Designing a minibinder against a REase AHJR-like domain protein

The target was the REase AHJR-like domain-containing protein from a Syntrophomonadaceae bacterium.

Target sequence: MTGFVYYTILCRMIKKYQSQGYEIVTGKHPDYPDDIDHLLHSYRPDLVAHRNGSYLICDVETVETIDMNETIKHWELISNSKYSLDVALPINCYEHARSVAQKHQIQVLNWWKVLI

Starting binder sequence: MTKEEKILEAFKKELEAYKDDPDAFIVIVKKYLEIAKALLKNPEDLYPYLAKIFLEYYDKANPAMKNLVKQ

Predicted complex (target, then binder):
């Protein structure tokens, strides 16, 4: 399920990656391309950014989604791929999410703690 | 104008009227989420645009709050 908070985080990350010189390859926002290349086959990531041959896949989580089994499965899928995993979430979710990632041996490149 | 376009235009106009009072923005957001739910069959289709507009006004009023904390 997608809510207003999800899109707020998504929009902040889109702007942040663009400010760092990334191109947005795909994102779950109607103004951005669909996942035409199927980078992870059957799983559509929330946001994919690219710069100089490097891909970042950003997973956007909320209070409602951080504890879902699907979240861990998606993190495992991305972290076992050739792509780097970033996670963006509300700042009050960070400590819990970091603990979950450590327990499951998920390698997160950058954590983005979003204030809202 | 469609219902969606009218809602977004009214939302933008109300945020502009309160642009110097960011504490009002959350109240305005909640108001327009309820308006969307009342008037549209698929109100969630509007959320990406409401969020984009909200952030444009919020970041102008709270430059420090647009920061992301990287680890």
């Amino acid at each position: 399920m997608t809510g207003f908070v999800y899109y707020t985080i998504l929009c902040r990350m889109i702007k942040k990656y663009q400010s760092q010189g990334y191109e947005i390859v795909t994102g779950k926002h109607p103004d951005y391309p669909d996942d035409i290349d199927h980078l992870l086959h059957s799983y559509r990531p929330d946001l994919v950014a690219h710069r100089n041959g490097s891909y970042l896949i950003c997973d956007v989580e909320t209070v409602e989604t951080i504890d879902m089994n699907e979240t861990i499965k998606h993190w495992e899928l991305i972290s076992n791929s050739k792509y780097s995993l970033d996670v963006a979430l509300p700042i009050n979710c960070y400590e819990h999410a970091r603990s979950v990632a450590q327990k499951h041996q998920i390698q997160v490149l950058n954590w983005w703690k979003v204030l809202i | 104008m469609t219902k969606e376009e009218k809602i977004l235009e009214a939302f933008k106009k109300e945020l502009e009227a309160y642009k110097d009072d960011p504490d009002a923005f959350i109240v305005i957001v909640k108001k327009y989420l309820e308006i969307a739910k009342a008037l549209l069959k698929n109100p969630e289709d509007l959320y990406p645009y409401l969020a984009k507009i909200f952030l444009e006004y919020y970041d102008k009023a709270n430059p420090a709050m647009k920061n992301l904390v990287k680890q």

All structures and binding outcomes described here were predicted by computation, and none was measured.

The first mutant of the binder, p.Glu44Thr + p.Ala51Leu + p.Tyr58Glu, had greatly reduced predicted binding relative to the starting design. Position 44 made no lasting contact in either form. Leu51, in the binder's third helix, still lay against target Phe4 and Tyr7, and Glu58 gained a salt bridge to target Arg12. However, the binder shifted, and its Tyr47 and Pro48 lost hold of target Tyr7. The bulkier leucine may have pushed the helix out of place.

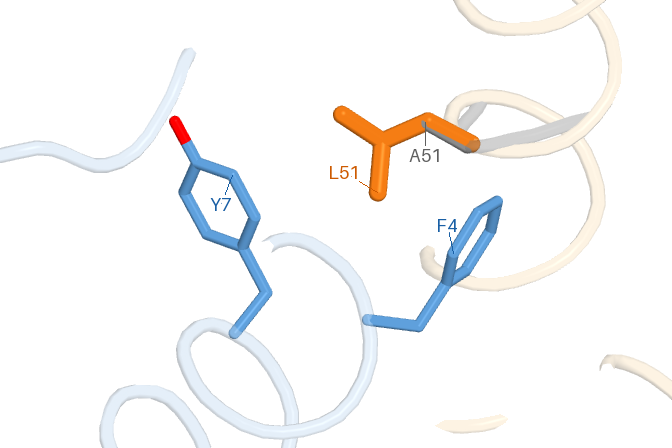
p.Ala51Leu beside target Phe4 and Tyr7, with the old binder laid onto the new pose; in close-ups the old side chain is gray, the new one orange and target residues blue. Each close-up shows one of several predicted models, with close polar atoms joined by dashes; the text goes by what most predictions agree on, which may be fewer bonds.

With p.Pro48Glu + p.Leu50Arg + p.Ala51Ile, predicted binding was reduced. Binder Pro48 had nestled against target Tyr7, His29 and Pro30, while Leu50 and Ala51 had met target Phe4. The binder now adopted another pose, in which none of the replacements kept a steady contact. Putting charges onto this largely nonpolar patch was a plausible cause.

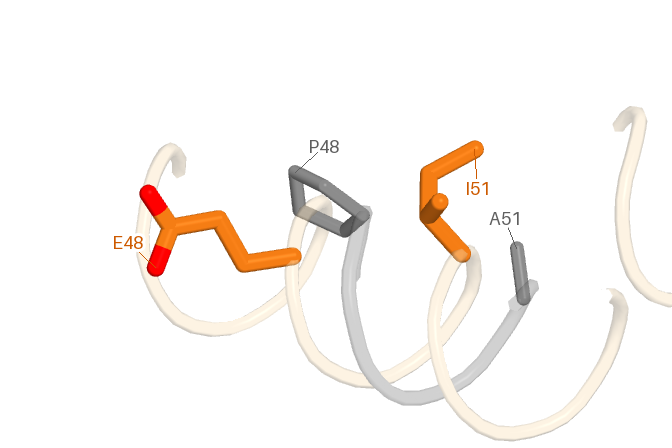
p.Pro48Glu and p.Ala51Ile, with the old binder laid onto the new pose and no target residue near enough to draw.

The combination p.Ala51Asn + p.Asp59Tyr + p.Val69Asp greatly reduced predicted binding, and the binder could not be placed reliably. Asparagine brought a polar group where Ala51 had faced aromatic rings, and tyrosine could not reproduce Asp59's salt bridge to target Arg12. Val69, in the binder's short strand, had paired its backbone with target Lys113, and aspartate generally suits strands poorly. Any of these could have mattered.

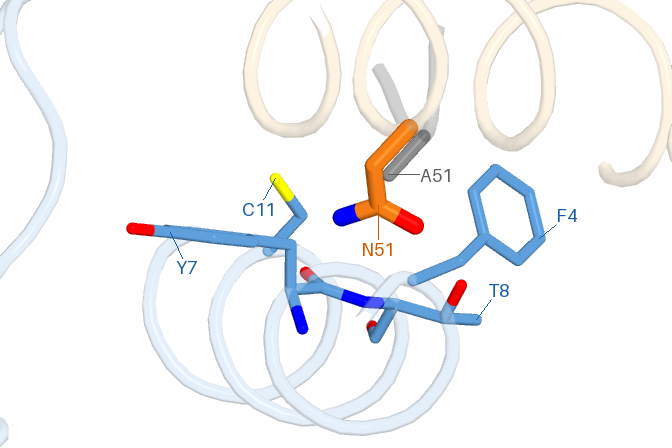
p.Ala51Asn laid onto the earlier pose, near target Phe4, Tyr7, Thr8 and Cys11.

Predicted binding was also greatly reduced for p.Glu44Ile + p.Pro48Glu + p.Ala51Val + p.Lys52Phe, again without a trustworthy pose. This mutant replaced the proline that fitted against target Tyr7, put a branched side chain at position 51, and removed the charge that had paired binder Lys52 with target Asp31. Their separate costs could not be read.

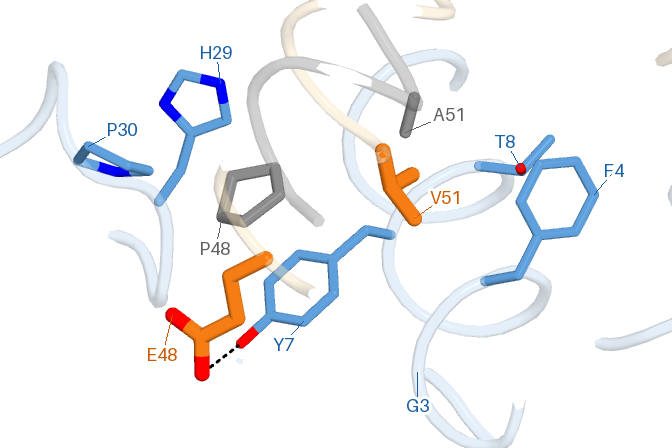
p.Pro48Glu and p.Ala51Val near target Phe4, Tyr7, His29 and Pro30.

Next came p.Leu33Trp + p.Glu44Tyr + p.Phe54Asn + p.Glu56Ala, whose predicted binding was sharply reduced. No dependable complex emerged. Binder Glu44 and Glu56 had lacked steady target contacts, but Leu33, in the second helix, and Phe54, in the third, had both flanked target Phe4. Enlarging one and making the other polar may have spoiled the hydrophobic socket around that ring.

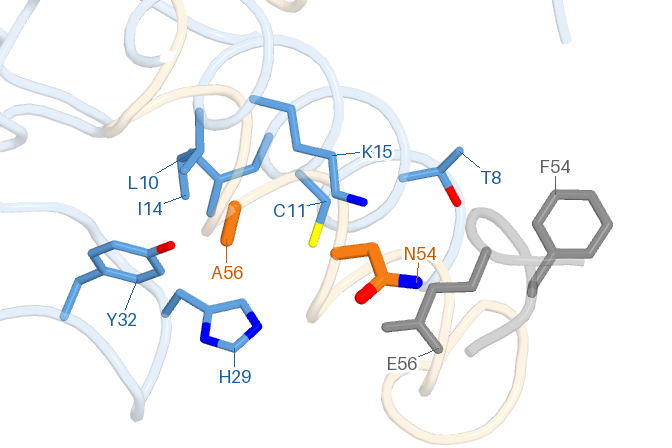
p.Phe54Asn and p.Glu56Ala laid onto the earlier pose, near target Thr8, Cys11, Lys15 and His29.

The single mutation p.Leu50Ser left predicted binding essentially unchanged, so the starting design was kept. Serine only grazed target Phe4, where leucine had packed, and the salt bridge from binder Lys52 to target Asp31 also disappeared. Neither contact therefore seemed essential.

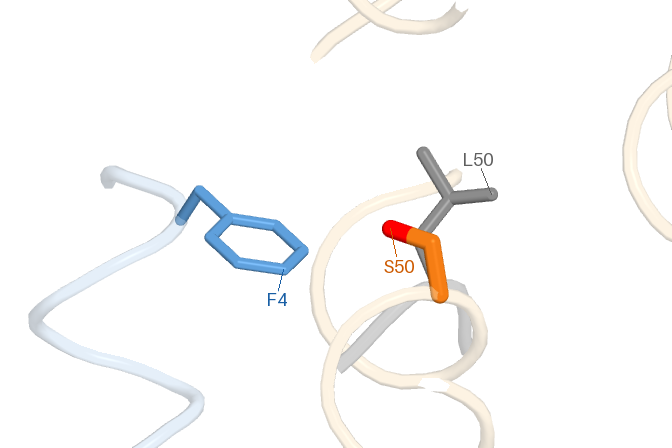
p.Leu50Ser beside target Phe4.

For p.Pro48Glu + p.Leu55His + p.Tyr58Phe + p.Leu68Ile, predicted binding was greatly reduced and the pose was uncertain. Binder Leu55 had rested on Thr8, Cys11 and Arg12 of a target helix, and Leu68 had sat among target Arg12, Met13, Lys16, Trp112 and Val114. The more polar histidine or the differently branched isoleucine may have fitted badly, although p.Pro48Glu had by now appeared repeatedly in poorer mutants.

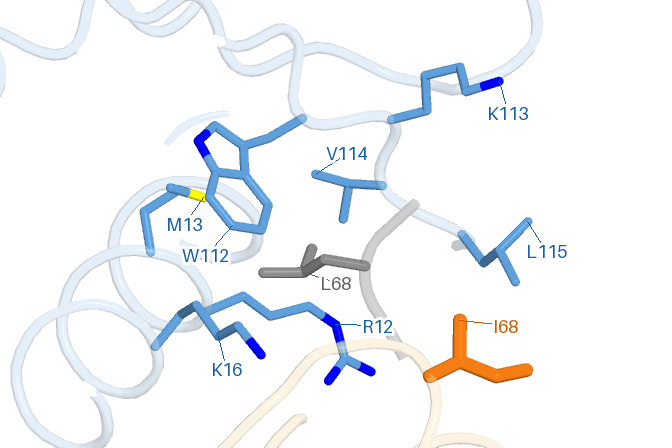
p.Leu68Ile laid onto the earlier pose, among target Arg12, Met13, Lys16, Trp112 and Val114.

On its own, p.Tyr58Gln improved predicted binding. Tyrosine at this third-helix position had scarcely reached target Arg12, whereas glutamine formed a hydrogen bond with it. A flexible amide can accept a bond from arginine's guanidinium group, which probably explained the gain. This mutant became the best design so far and the parent of those that followed.

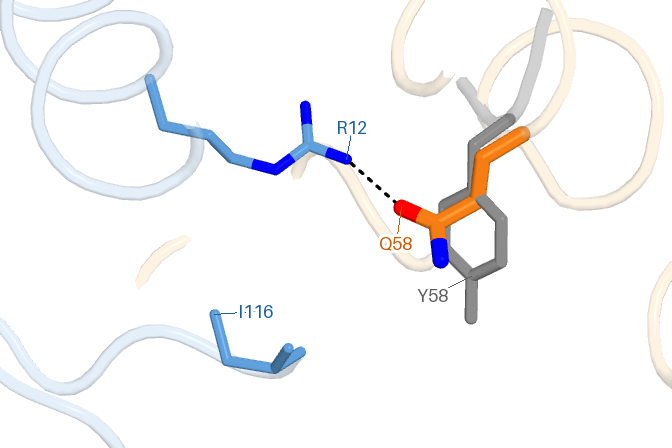
p.Tyr58Gln with target Arg12 and Ile116.

Adding p.Met65Trp + p.Lys66Glu + p.Gln71Tyr reduced predicted binding. In the binder's loop, Trp65 kept methionine's contact with target Leu115 but lost a backbone hydrogen bond to target Arg12, while position 66 stayed peripheral. At the binder's end, Tyr71 retained the backbone pairing with target Trp111 but lost glutamine's hydrogen bond to target Lys113. The aromatic rings apparently did not compensate for these polar contacts.

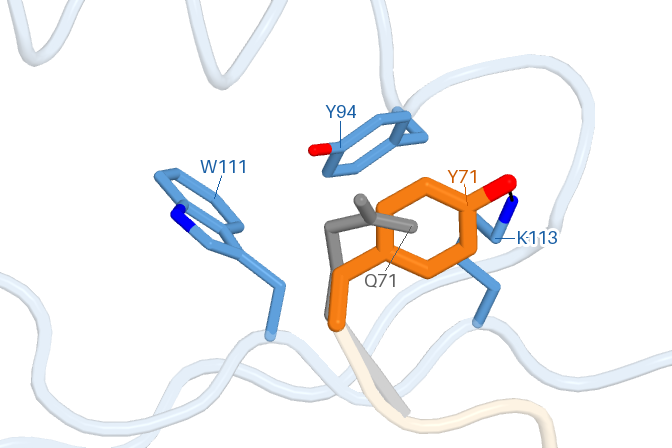
p.Gln71Tyr with target Tyr94, Trp111 and Lys113.

Predicted binding was about the same with p.Asn67Lys alone. Asparagine in this binder loop had made no steady contact, and lysine merely brushed target Leu115. The best design so far stayed as it was.

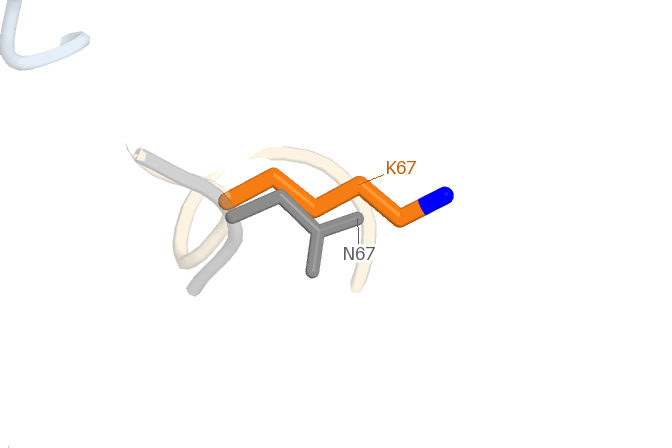
p.Asn67Lys, with no target residue near enough to draw.

The mutant p.Asn67Lys + p.Leu68Ala + p.Gln71Asn showed improved predicted binding. Ala68 kept contact with target Arg12 but gave up leucine's contacts with Lys16, Trp112 and Val114. Binder Lys67 now lay along target Arg12 and paired its backbone with target Leu115, and Asn71 hydrogen-bonded to target Tyr94 as well as Lys113. Binder Asp59 also gained a salt bridge to target Lys15. Since lysine alone had done little, the shorter side chains at 68 and 71 may have let the tail settle more closely. All three mutations were carried forward.

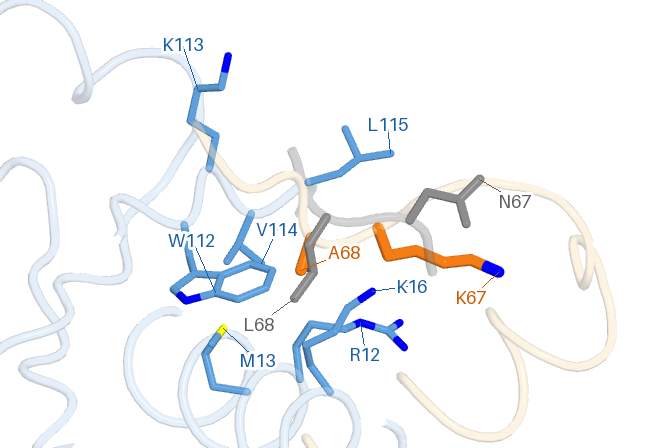
p.Leu68Ala and p.Asn67Lys near target Arg12, Lys16, Trp112, Val114 and Leu115.

From this new parent, p.Ala68Ser + p.Val69Ile + p.Lys70Leu + p.Asn71Gln reduced predicted binding. The binder's strand slid by one residue: Ile69 entered the hollow once occupied by Leu68, and Leu70 took over the backbone pairing with target Lys113. Gln71 no longer reached target Tyr94, and binder Met65 left target Leu115. These losses may have outweighed the new hydrophobic packing.

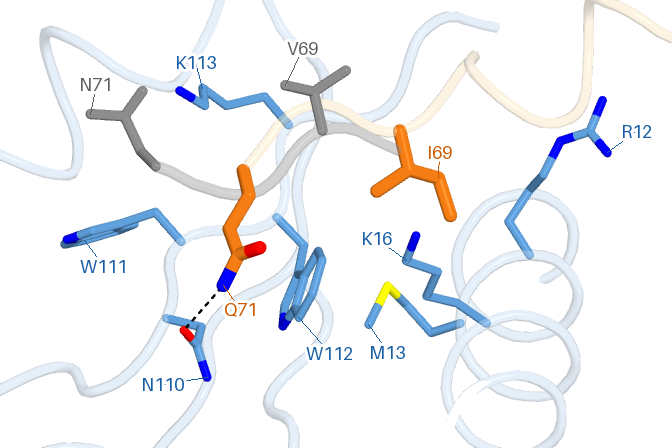
p.Val69Ile and p.Asn71Gln near target Arg12, Met13, Asn110, Trp112 and Lys113.

A large reduction in predicted binding followed p.Pro48Leu + p.Ala51Arg + p.Lys67Arg, with no reliable placement of the binder. Exchanging lysine for arginine beside target Arg12 was chemically mild. The likelier causes were losing Pro48, whose backbone had come to hydrogen-bond with target His29, and forcing a long, charged side chain into alanine's place against target Phe4 and Tyr7.

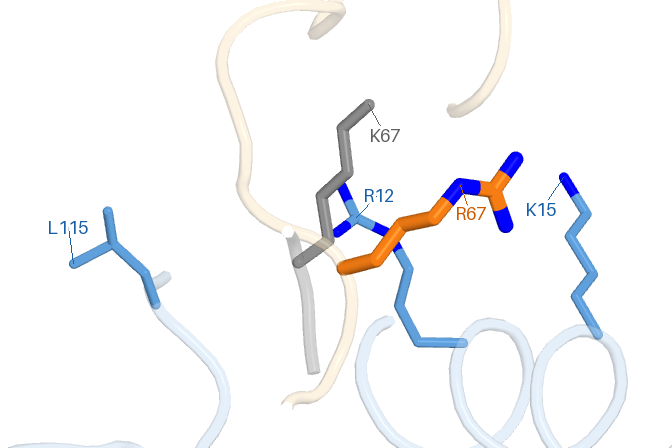
p.Lys67Arg near target Arg12, Lys15 and Leu115.

With p.Lys52Gln + p.Gln58Tyr + p.Lys70Glu, predicted binding was practically unchanged, and the mutations were not kept. Gln52 traded the salt bridge with target Asp31 for a hydrogen bond to target His29. Tyr58 hardly touched target Arg12, but neither did Gln58 in this comparison, so its hydrogen bond was not a constant feature. Glu70 paired with the backbone of target Lys113 as the strand slid again. A shifted strand was thus not always costly.

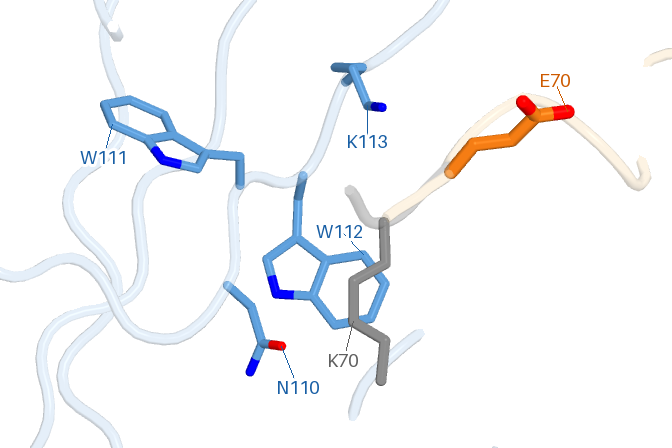
p.Lys70Glu beside target Asn110, Trp111, Trp112 and Lys113.

Predicted binding was strongly reduced by p.Tyr49Arg + p.Lys52Tyr + p.Lys66Trp. Arg49 took over the salt bridge to target Asp31, in place of tyrosine's packing on target Pro30, while Tyr52 made only glancing contacts. Trp66 moved onto target Arg12, and binder Met65 and Lys67 lost their packing on target Leu115 and Arg12, respectively. The large indole may have rearranged the loop.

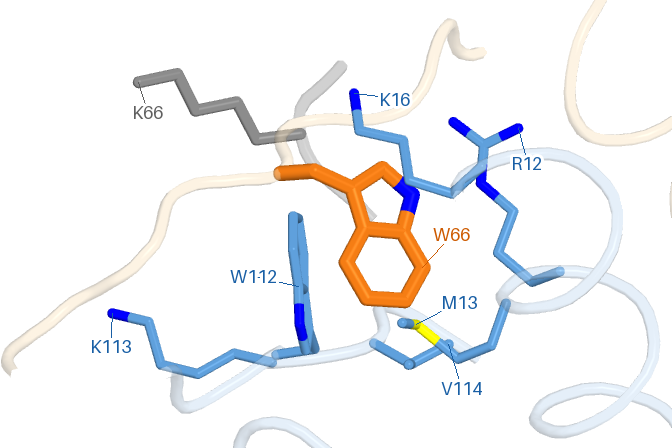
p.Lys66Trp near target Arg12, Met13, Lys16 and Trp112, with the old binder laid onto the new pose.

For p.Glu4Lys + p.Leu50Met + p.Asn62Asp + p.Lys67Arg, predicted binding was improved. Binder positions 4 and 62 had no steady target contact before or after, and Met50 met target Phe4 as leucine had. Arg67 preserved lysine's contacts and added packing on target Leu115, although its positive charge lay close to that of target Arg12. That packing may have helped, but the contacts did not clearly explain the gain. All four mutations entered the best design so far.

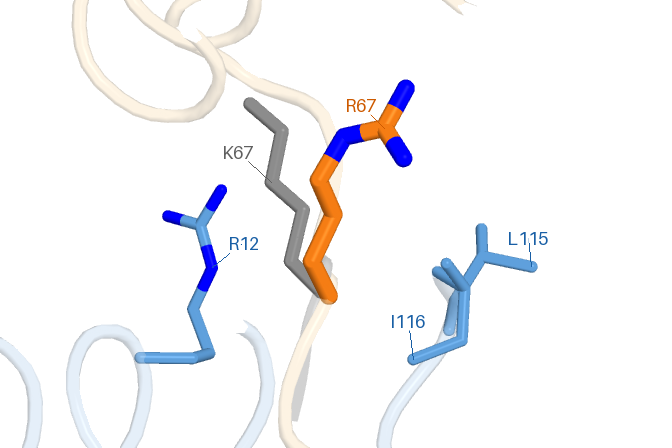
p.Lys67Arg with target Arg12, Leu115 and Ile116.

Against that design, p.Tyr47Met + p.Arg67Val + p.Ala68Asp + p.Lys70Leu had greatly reduced predicted binding. Met47 retained tyrosine's contacts with target Gly3, Phe4 and Tyr7, but the binder's strand slid the opposite way. Val67 filled the hollow by target Trp112 and Val114, Asp68 paired with target Lys113, and Leu70 with target Trp111. Binder Asn71 lost its hydrogen bond to target Tyr94. Once again, filling the hollow had not been enough.

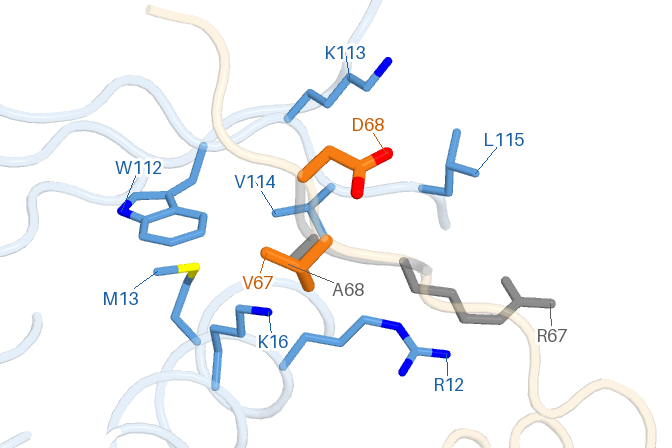
p.Arg67Val and p.Ala68Asp near target Arg12, Trp112, Lys113 and Val114.

The mutations p.Tyr47Ala + p.Phe54Arg + p.Gln58Lys together greatly reduced predicted binding. Ala47 no longer reached target Phe4, and binder Leu33 also lost contact with that ring. Arg54 still touched Phe4, and both it and Lys58 hydrogen-bonded to the backbone of target Ile116, but Gln58's bond to target Arg12 was gone. Stripping aromatic side chains from around Phe4 probably contributed.

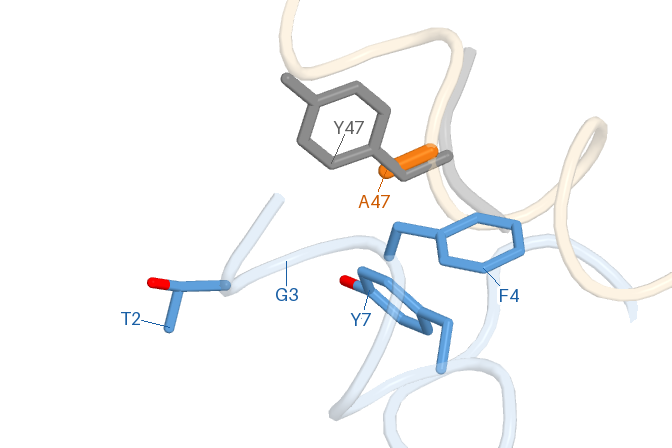
p.Tyr47Ala near target Thr2, Gly3, Phe4 and Tyr7.

With p.Tyr47Phe, predicted binding was effectively unchanged. Phenylalanine covered target Gly3, Phe4 and Tyr7 just as tyrosine had, suggesting that the hydroxyl added little. Tyr47 was retained.

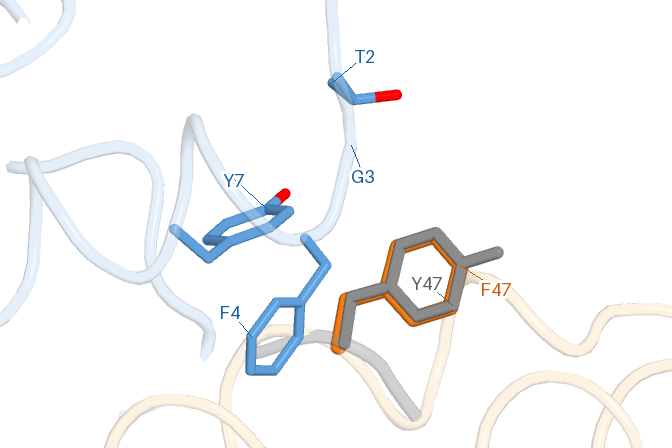
p.Tyr47Phe near target Thr2, Gly3, Phe4 and Tyr7.

The best design overall carried p.Glu4Lys + p.Leu50Met + p.Tyr58Gln + p.Asn62Asp + p.Asn67Arg + p.Leu68Ala + p.Gln71Asn. Its predicted binding was greatly improved over the start, and its interface was modelled with confidence.

Final binder sequence: MTKKEKILEAFKKELEAYKDDPDAFIVIVKKYLEIAKALLKNPEDLYPYMAKIFLEYQDKADPAMKRAVKN

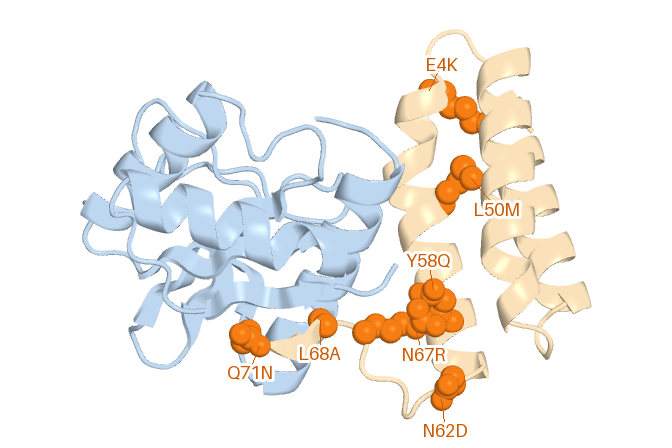
The final complex, with the target pale blue, the binder pale orange and side chains that differ from the start as orange spheres.

The predictions favored a nonpolar cradle for target Phe4 and Tyr7, built from binder Val29, Leu33, an aromatic residue at 47, Pro48, Ala51 and Phe54, with Leu55 continuing along the target helix. Position 50 was more forgiving. Every mutant that replaced Pro48 or enlarged Ala51 fared worse, although always alongside other mutations.

Near target Arg12 and Lys15, the predictions favored glutamine at binder position 58 and aspartate at 59. In the tail, they favored a long basic side chain at 67 together with small Ala68 and polar Asn71, keeping backbone pairing with target Leu115, Lys113 and Trp111. They argued against new charges or crowding around target Phe4 and Tyr7, and against combinations that put bulky aromatics into the binder's loop or filled the hollow by target Trp112 at the expense of the tail's other contacts.